User: The target is a histidine phosphatase superfamily (Branch 1) protein from Calidithermus: MAPRLLLLLWLGSVALGQGLQGPELLGELRKGGYVIYFRHAETDQSQGPLELANKDRIPADYLDCSLQRNLDARGREQALAIGRAFRELGIPVGAVLSSPYCRCRDTAELAFGRSARSDVLLGVGVTEAEMRAKLPEFRRLLSTPPAPGTNTVLVAHLGPLNYLTDRAIELEQGEAAVIRPLGERGYGLVARLEPEGWARLAAR
The starting minibinder is: NVLDKLSEADRQRLKEIIAAFMNENFWDRDREDLIRIAEQLAPYMGEEYREALAKLKEGPNPIAIGILLHILDKALKQ

Co-folded model of the target and the binder:
């Protein structure tokens, strides 16, 4: 139900995967009007549960990256490559919002040269009650049309998107969901892209 | 191995809980199931495990979760 509901309700009549790839998707992105939700790029995956838990103890100190799980070298390369693809393909970017965690902020800054902090995008260091309380505002971020001629970029975590969509949209680190905002009607999933997929949009 | 005390379903659920925690997608249901599973193993575990379990039962506690999952992840990999 939930995965099919998301596809049926959020995509309208568009056949998933048929009209949402390659040059057609690029053409739509160039017009603007989409919300592009990135899960932060790759972080060091060798850390165990206790090491991760210690970094989560200080979520309020987002200025100290040494207390956080950070992008690794491949993650930094992913972010830079995404940014190059956007510039080379002429995909217009308006607002760039990120979770305040360093891995999210760094992804946004490496790819797009800027980020504005949005605590609605936090998915780490929040209780489930806090996540539920902010779902209306989070849903609104996905549902709000961007400034004309631009796309909105959100850089965040897996948790908020999974929680809102009941796991219908699952992203690996560095992947993105391209979302069509529908205002009061909500939002729809248009495409999901791997970090390397942006550069391939120019290939017919 | 202490994990032999768990049903196959509970061992599989434990793997999912660890993955959820490592993927920063760990919520109340995961904590509740972790407590239920960890309680089954408590008679066979040391004081550090039991103290972490007690703290986790009082409410969300990332360090308590980390300690429990560190011990349990090591046991799963043996």
């Amino acid at each position: 139900m939930a995965p099919r509901l998301l596809l049926l309700l959020w995509l309208g009549s568009v056949a998933l995967g048929q009209g949402l790839q390659g040059p057609e998707l690029l053409g739509e992105l160039r017009k603007g009007g989409y919300v592009i939700y990135f899960r932060h790029a790759e972080t060091d995956q060798s850390q165990g549960p206790l090491e991760l838990a210690n970094k989560d103890r200080i979520p309020a100190d987002y200025l100290d990256c040494s207390l956080q799980r950070n992008l690794d070298a491949r993650g930094r390369e992913q972010a830079l490559a995404i940014g190059r693809a956007f510039r080379e393909l002429g995909i217009p970017v308006g607002a760039v919002l990120s979770s305040p965690y360093c891995r999210c902020r760094d992804t946004a800054e490496l790819a797009f040269g800027r980020s504005a902090r949005s605590d609605v995008l936090l998915g780490v260091g929040v209780t489930e009650a806090e996540m539920r309380a902010k779902l209306p505002e989070f849903r609104r971020l996905l549902s709000t049309p961007p400034a004309p001629g631009t796309n909105t970029v959100l850089v965040a975590h897996l948790g908020p998107l999974n929680y809102l969509t009941d796991r219908a949209i699952e992203l690996e680190q560095g992947e993105a969901a391209v979302i069509r905002p529908l205002g009061e009607r909500g939002y729809g999933l248009v495409a999901r892209l791997e970090p390397e997929g942006w550069a391939r949009l120019a290939a017919r | 191995n202490v994990l032999d005390k768990l049903s196959e379903a509970d061992r599989q659920r434990l793997k999912e809980i660890i993955a959820a925690f490592m993927n920063e997608n760990f919520w109340d249901r995961d904590r509740e199931d972790l407590i239920r599973i960890a309680e089954q193993l408590a008679p066979y575990m040391g004081e550090e495990y039991r103290e972490a379990l007690a703290k986790l039962k009082e409410g969300p506690n990332p360090i308590a979760i980390g300690i429990l999952l560190h011990i349990l992840d090591k046991a799963l990999k043996q």

Reply: All structures and binding outcomes here are computed predictions, not measurements.

User: In the first trial, does binding survive E24M+I63L intact?

Reply: Yes, predicted binding is about level. Binder loop residue 24 trades salt bridges with target R69 and R103 for packing on L52 and D56, while L63 in helix 4 only grazes the target. Losing the like-charge clash with target D56 may offset the lost bridges. The start remains the working design.

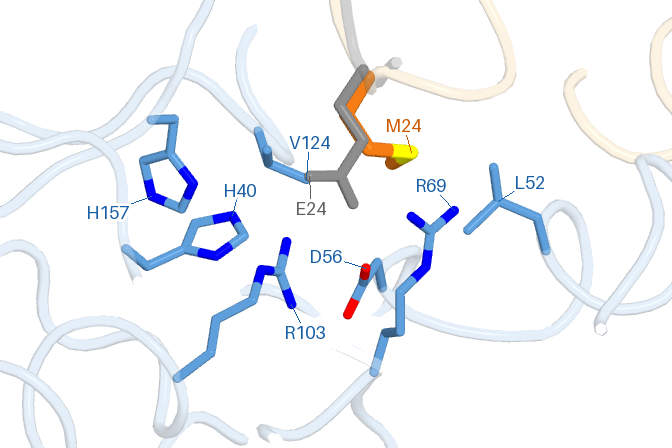
E24M near target D56, R69 and R103, with the old side chain gray, the new orange and target residues blue. The close-ups each come from a single predicted structure, whose polar contacts are dashed; the discussion ignores those that don't recur across predictions.

User: Which direction does binding move with P62W+H70N?

Reply: Upward, in the prediction. In helix 4, P62 merely brushes target A53, whereas W62 lies against R57; position 70 keeps touching target L50. The broad indole plausibly adds buried surface, though neither mutation is tested alone. Both enter the working design.

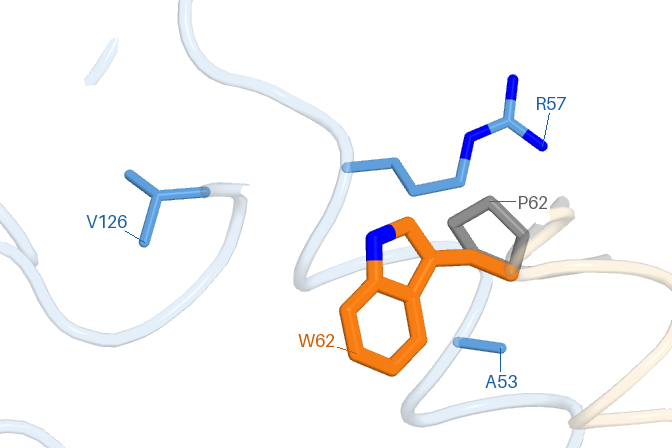
P62W beside target A53, R57 and V126.

User: How does E24L+G66L alter recognition of the target?

Reply: Predicted recognition worsens sharply, with no reliable bound arrangement. Leucine cannot reproduce E24's bonds to target H40 and R103, and may crowd the spot where helix 4's G66 skims target P49, L50 and A53.

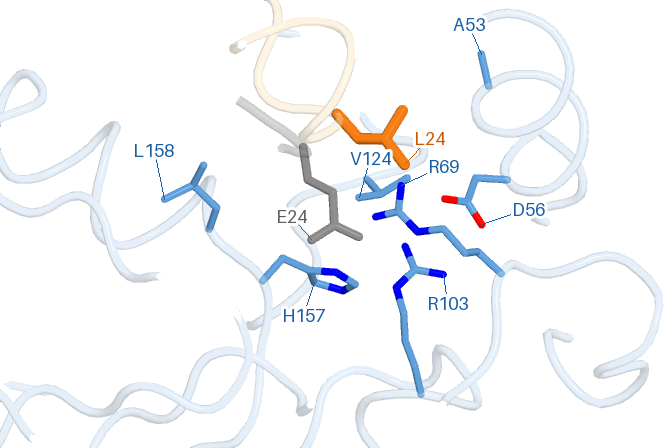
E24L among target D56, R69, R103 and V124.

User: Does binding survive M22F+D30G?

Reply: No, it is predicted to weaken greatly, leaving no trustworthy complex. Helix 1's M22 rests on target G48, P49 and L52, where a rigid ring may fit poorly. D30 has no stable target contact, but glycine could loosen helix 2.

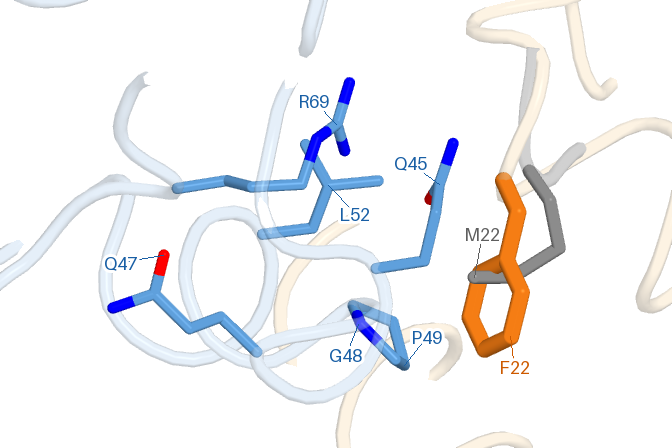
M22F beside target G48, P49 and L52.

User: Which way does binding go with F21Y+N23V?

Reply: Downward, as modelled. In helix 1, Y21 hydrogen-bonds to the backbone of target P49 and A53 but stops packing on A53. V23 exchanges hydrogen bonds to target R39 for contact with L158. The new contacts apparently fail to repay those lost.

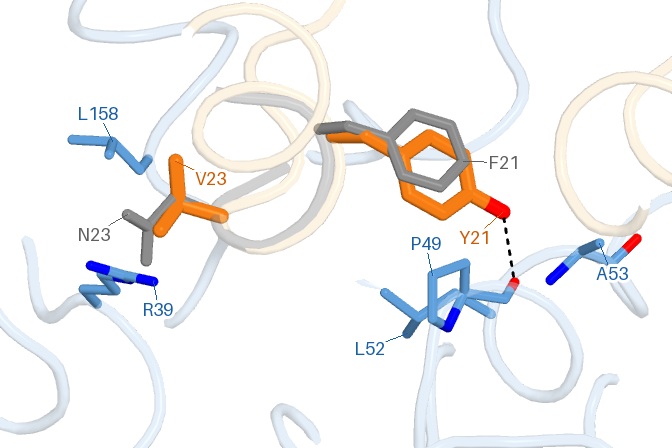
F21Y and N23V with target R39, P49, A53 and L158.

User: What does I67F+L69F do to recognition?

Reply: It is predicted to worsen. In helix 4, I67 grazes target L50 and L69 sits against P49, but neither phenylalanine holds a contact. Larger hydrophobic groups need not bury more surface.

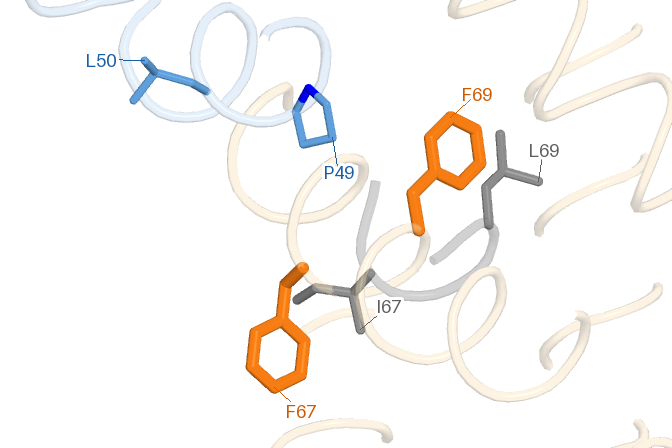
L69F and I67F near target P49 and L50.

User: Is binding intact after W27Y+G66Y?

Reply: No, predicted binding falls steeply and the placement becomes uncertain. The binder's loop residue W27 covers target E128, M131, G159 and Y163. Tyrosine may cover that patch less well, while being too bulky at 66.

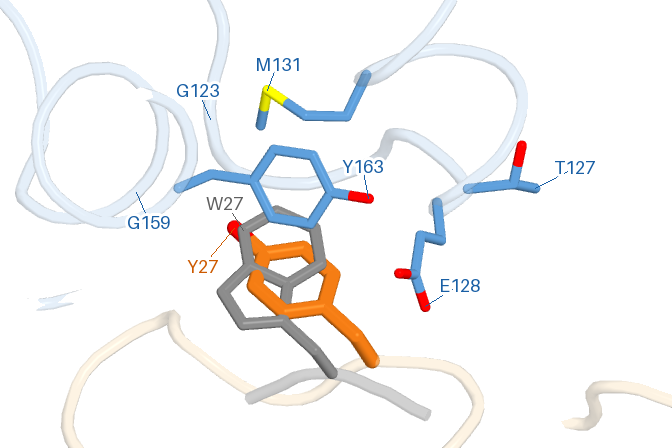
W27Y near target E128, M131, G159 and Y163.

User: Where does I63A+L69E take binding?

Reply: Far downward in the prediction, with no dependable docking. Alanine shortens the side chain lying on target A53 and N54, and glutamate puts a charge against nonpolar target P49. Either could be costly.

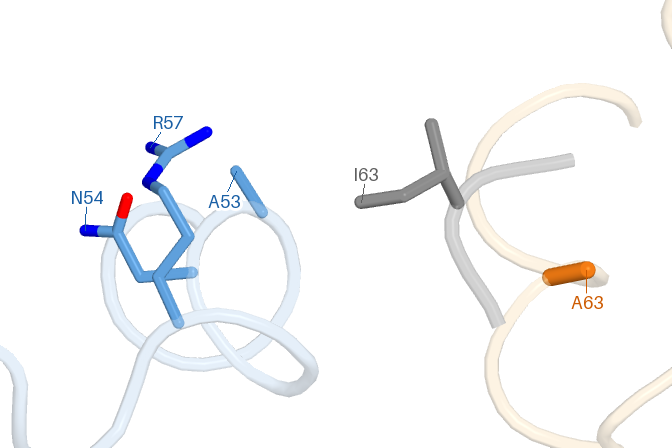
I63A beside target A53, N54 and R57.

User: How does N23V+N25E alter recognition?

Reply: Predicted recognition is essentially unchanged. V23 again swaps target R39 for L158. In the loop, E25 keeps the hydrogen bond to target N162 and adds a salt bridge to R167, possibly compensating. The working design stays as it is.

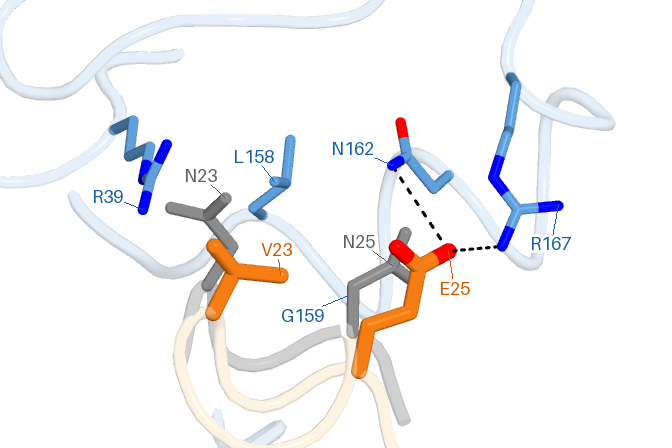
N25E and N23V with target R39, L158, N162 and R167.

User: Does binding hold with F21Y+E24W?

Reply: No, it is expected to weaken severely, and no convincing complex emerges. Tyrosine adds a hydroxyl beside target P49 and A53, while tryptophan may be too large for E24's place by target H40 and R103.

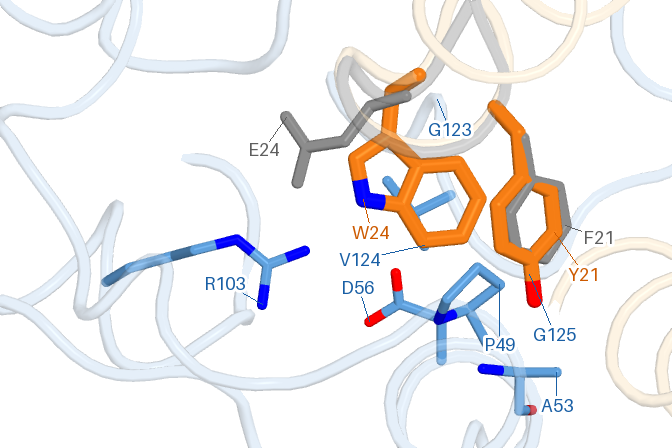
E24W and F21Y, laid onto the earlier design's pose, near target P49, A53, R103 and V124.

User: Which direction does binding move with N23W+E24H?

Reply: Downward, by prediction. W23 spreads over target Q45, L158 and Q173, and H24 hydrogen-bonds to target D56. Giving up the bonds to target R39, H40 and R103 together may outweigh those gains.

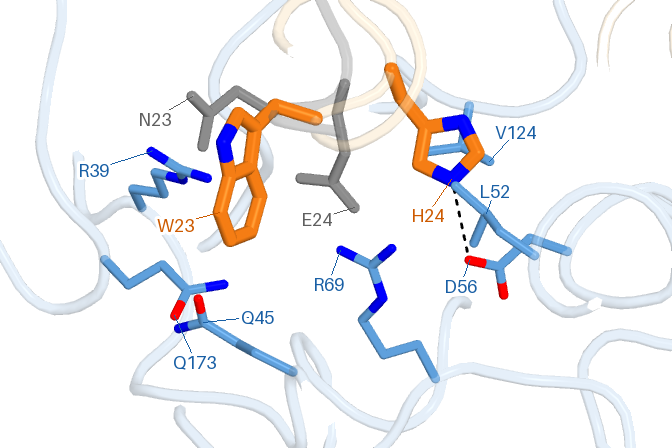
E24H and N23W with target R39, Q45, D56 and Q173.

User: How does recognition respond to G66A+I67F?

Reply: It worsens in the model. A66 meets target L50, F67 makes no lasting contact, and binder F21 and I63 lose contact with target A53 and N54, respectively. Even a methyl at 66 may shift the helix, though F67 could be responsible.

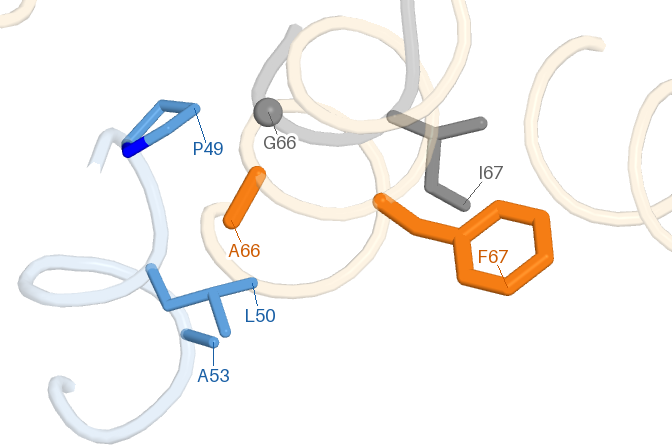
G66A and I67F near target P49, L50 and A53.

User: Does binding survive E24Q+G66H?

Reply: No, predicted binding drops sharply, with no settled position on the target. Glutamine keeps E24's shape but lacks the charge that pairs with target R103. Histidine adds bulk at 66, where every enlargement so far accompanies a loss, suggesting limited room.

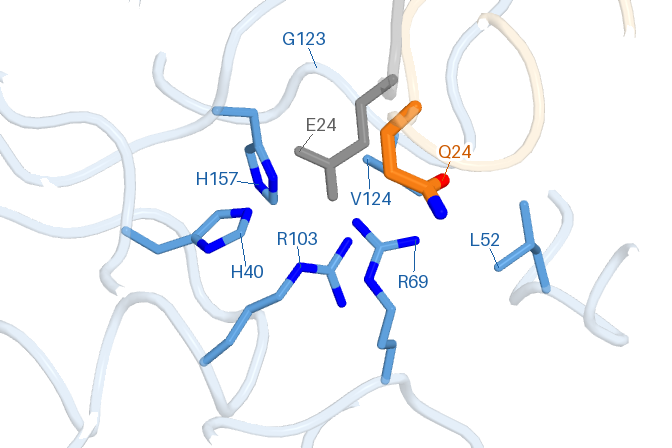
E24Q among target H40, R69, R103 and H157.

User: Which way does F21L+I63A move binding?

Reply: Upward, as predicted. L21 keeps phenylalanine's contacts with target P49, L52 and A53, while A63 trades side-chain packing for a backbone hydrogen bond to target D56. Binder E24 escapes its clash with D56, and W27 reaches target V126. Smaller side chains may let the binder seat better, and both join the working design. This also casts suspicion on L69E in the earlier I63A pairing.

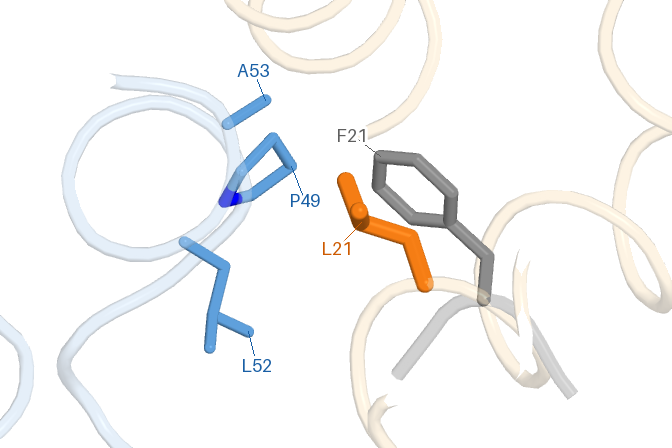
F21L against target P49, L52 and A53.

User: How does L21I+W62Y alter recognition?

Reply: Predicted recognition becomes much worse. I21 retains target L52 but loses P49 and A53, perhaps because it branches closer to the backbone. Y62 still covers target K55, G125 and V126, but loses tryptophan's hydrogen bonds to D56 and G125, bonding to V126 instead.

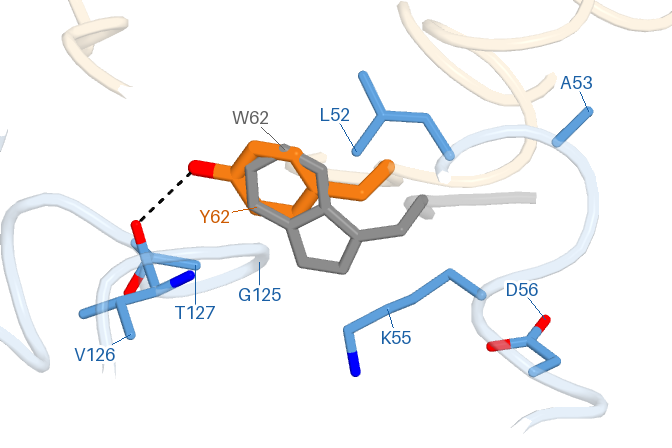
W62Y near target K55, D56, G125 and V126.

User: Is binding intact with E24D+D28M?

Reply: No, it is predicted to weaken greatly. E24 now pairs with target R39 and R103 and hydrogen-bonds to H40 and H157. The shorter D24 pairs with R69 and R103, loses both histidines and sits near the like-charged D56, so reach probably matters. In helix 2, M28 removes a charge clash with target E128, yet the pair still loses.

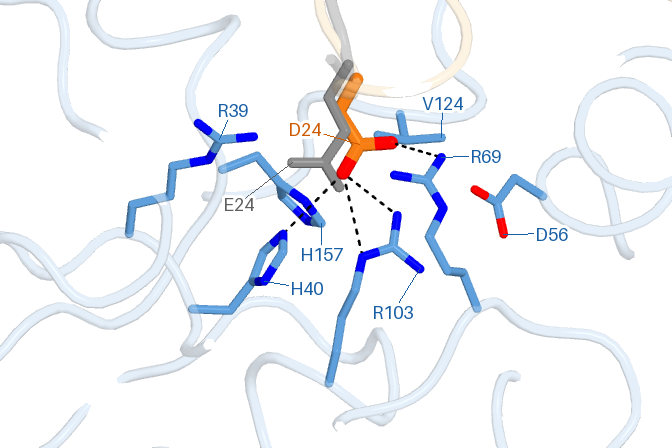
E24D among target R39, H40, D56, R103 and H157.

User: Where does binding go with L69I+D73E?

Reply: Downward, in the model. I69 loses leucine's contact with target P49, which E73, further along helix 4, only brushes. Binder L21 and M22 also lose some packing, suggesting a disturbed fit.

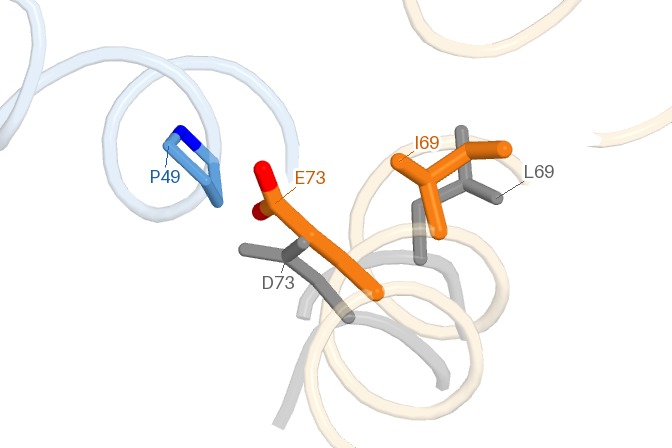
L69I and D73E near target P49.

User: Which design is best overall?

Reply: The working design with F21L+P62W+I63A+H70N, predicted to bind far better than the start: NVLDKLSEADRQRLKEIIAALMNENFWDRDREDLIRIAEQLAPYMGEEYREALAKLKEGPNWAAIGILLNILDKALKQ

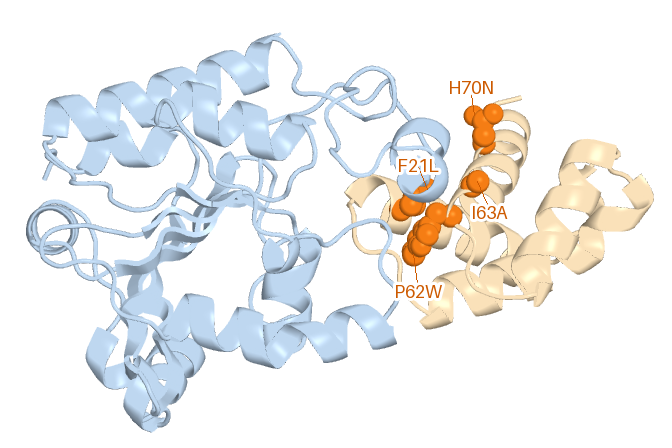
The final complex, with the target pale blue, the binder pale orange and side chains differing from the start as orange spheres.

User: What does this target want from a binder?

Reply: The predictions favor nonpolar packing around target P49, L52 and A53, supplied by binder L21, M22 and L69, with small residues at 63 and 66. They favor tryptophan at 27, against target M131 and Y163, and at 62, along target K55, D56, G125 and V126.

In the final fit, glutamate at 24 has the charge and reach for target R39, H40, R103 and H157, although methionine is tolerated in the starting design alongside I63L. N23 adds hydrogen bonds to target R39, but valine is tolerated alongside N25E.

The predictions disfavor bulk at 66, phenylalanine at 22 or 67, tyrosine or isoleucine at 21, tyrosine in place of either tryptophan, and replacing L69. Because every trial pairs mutations, each single-position preference is an inference.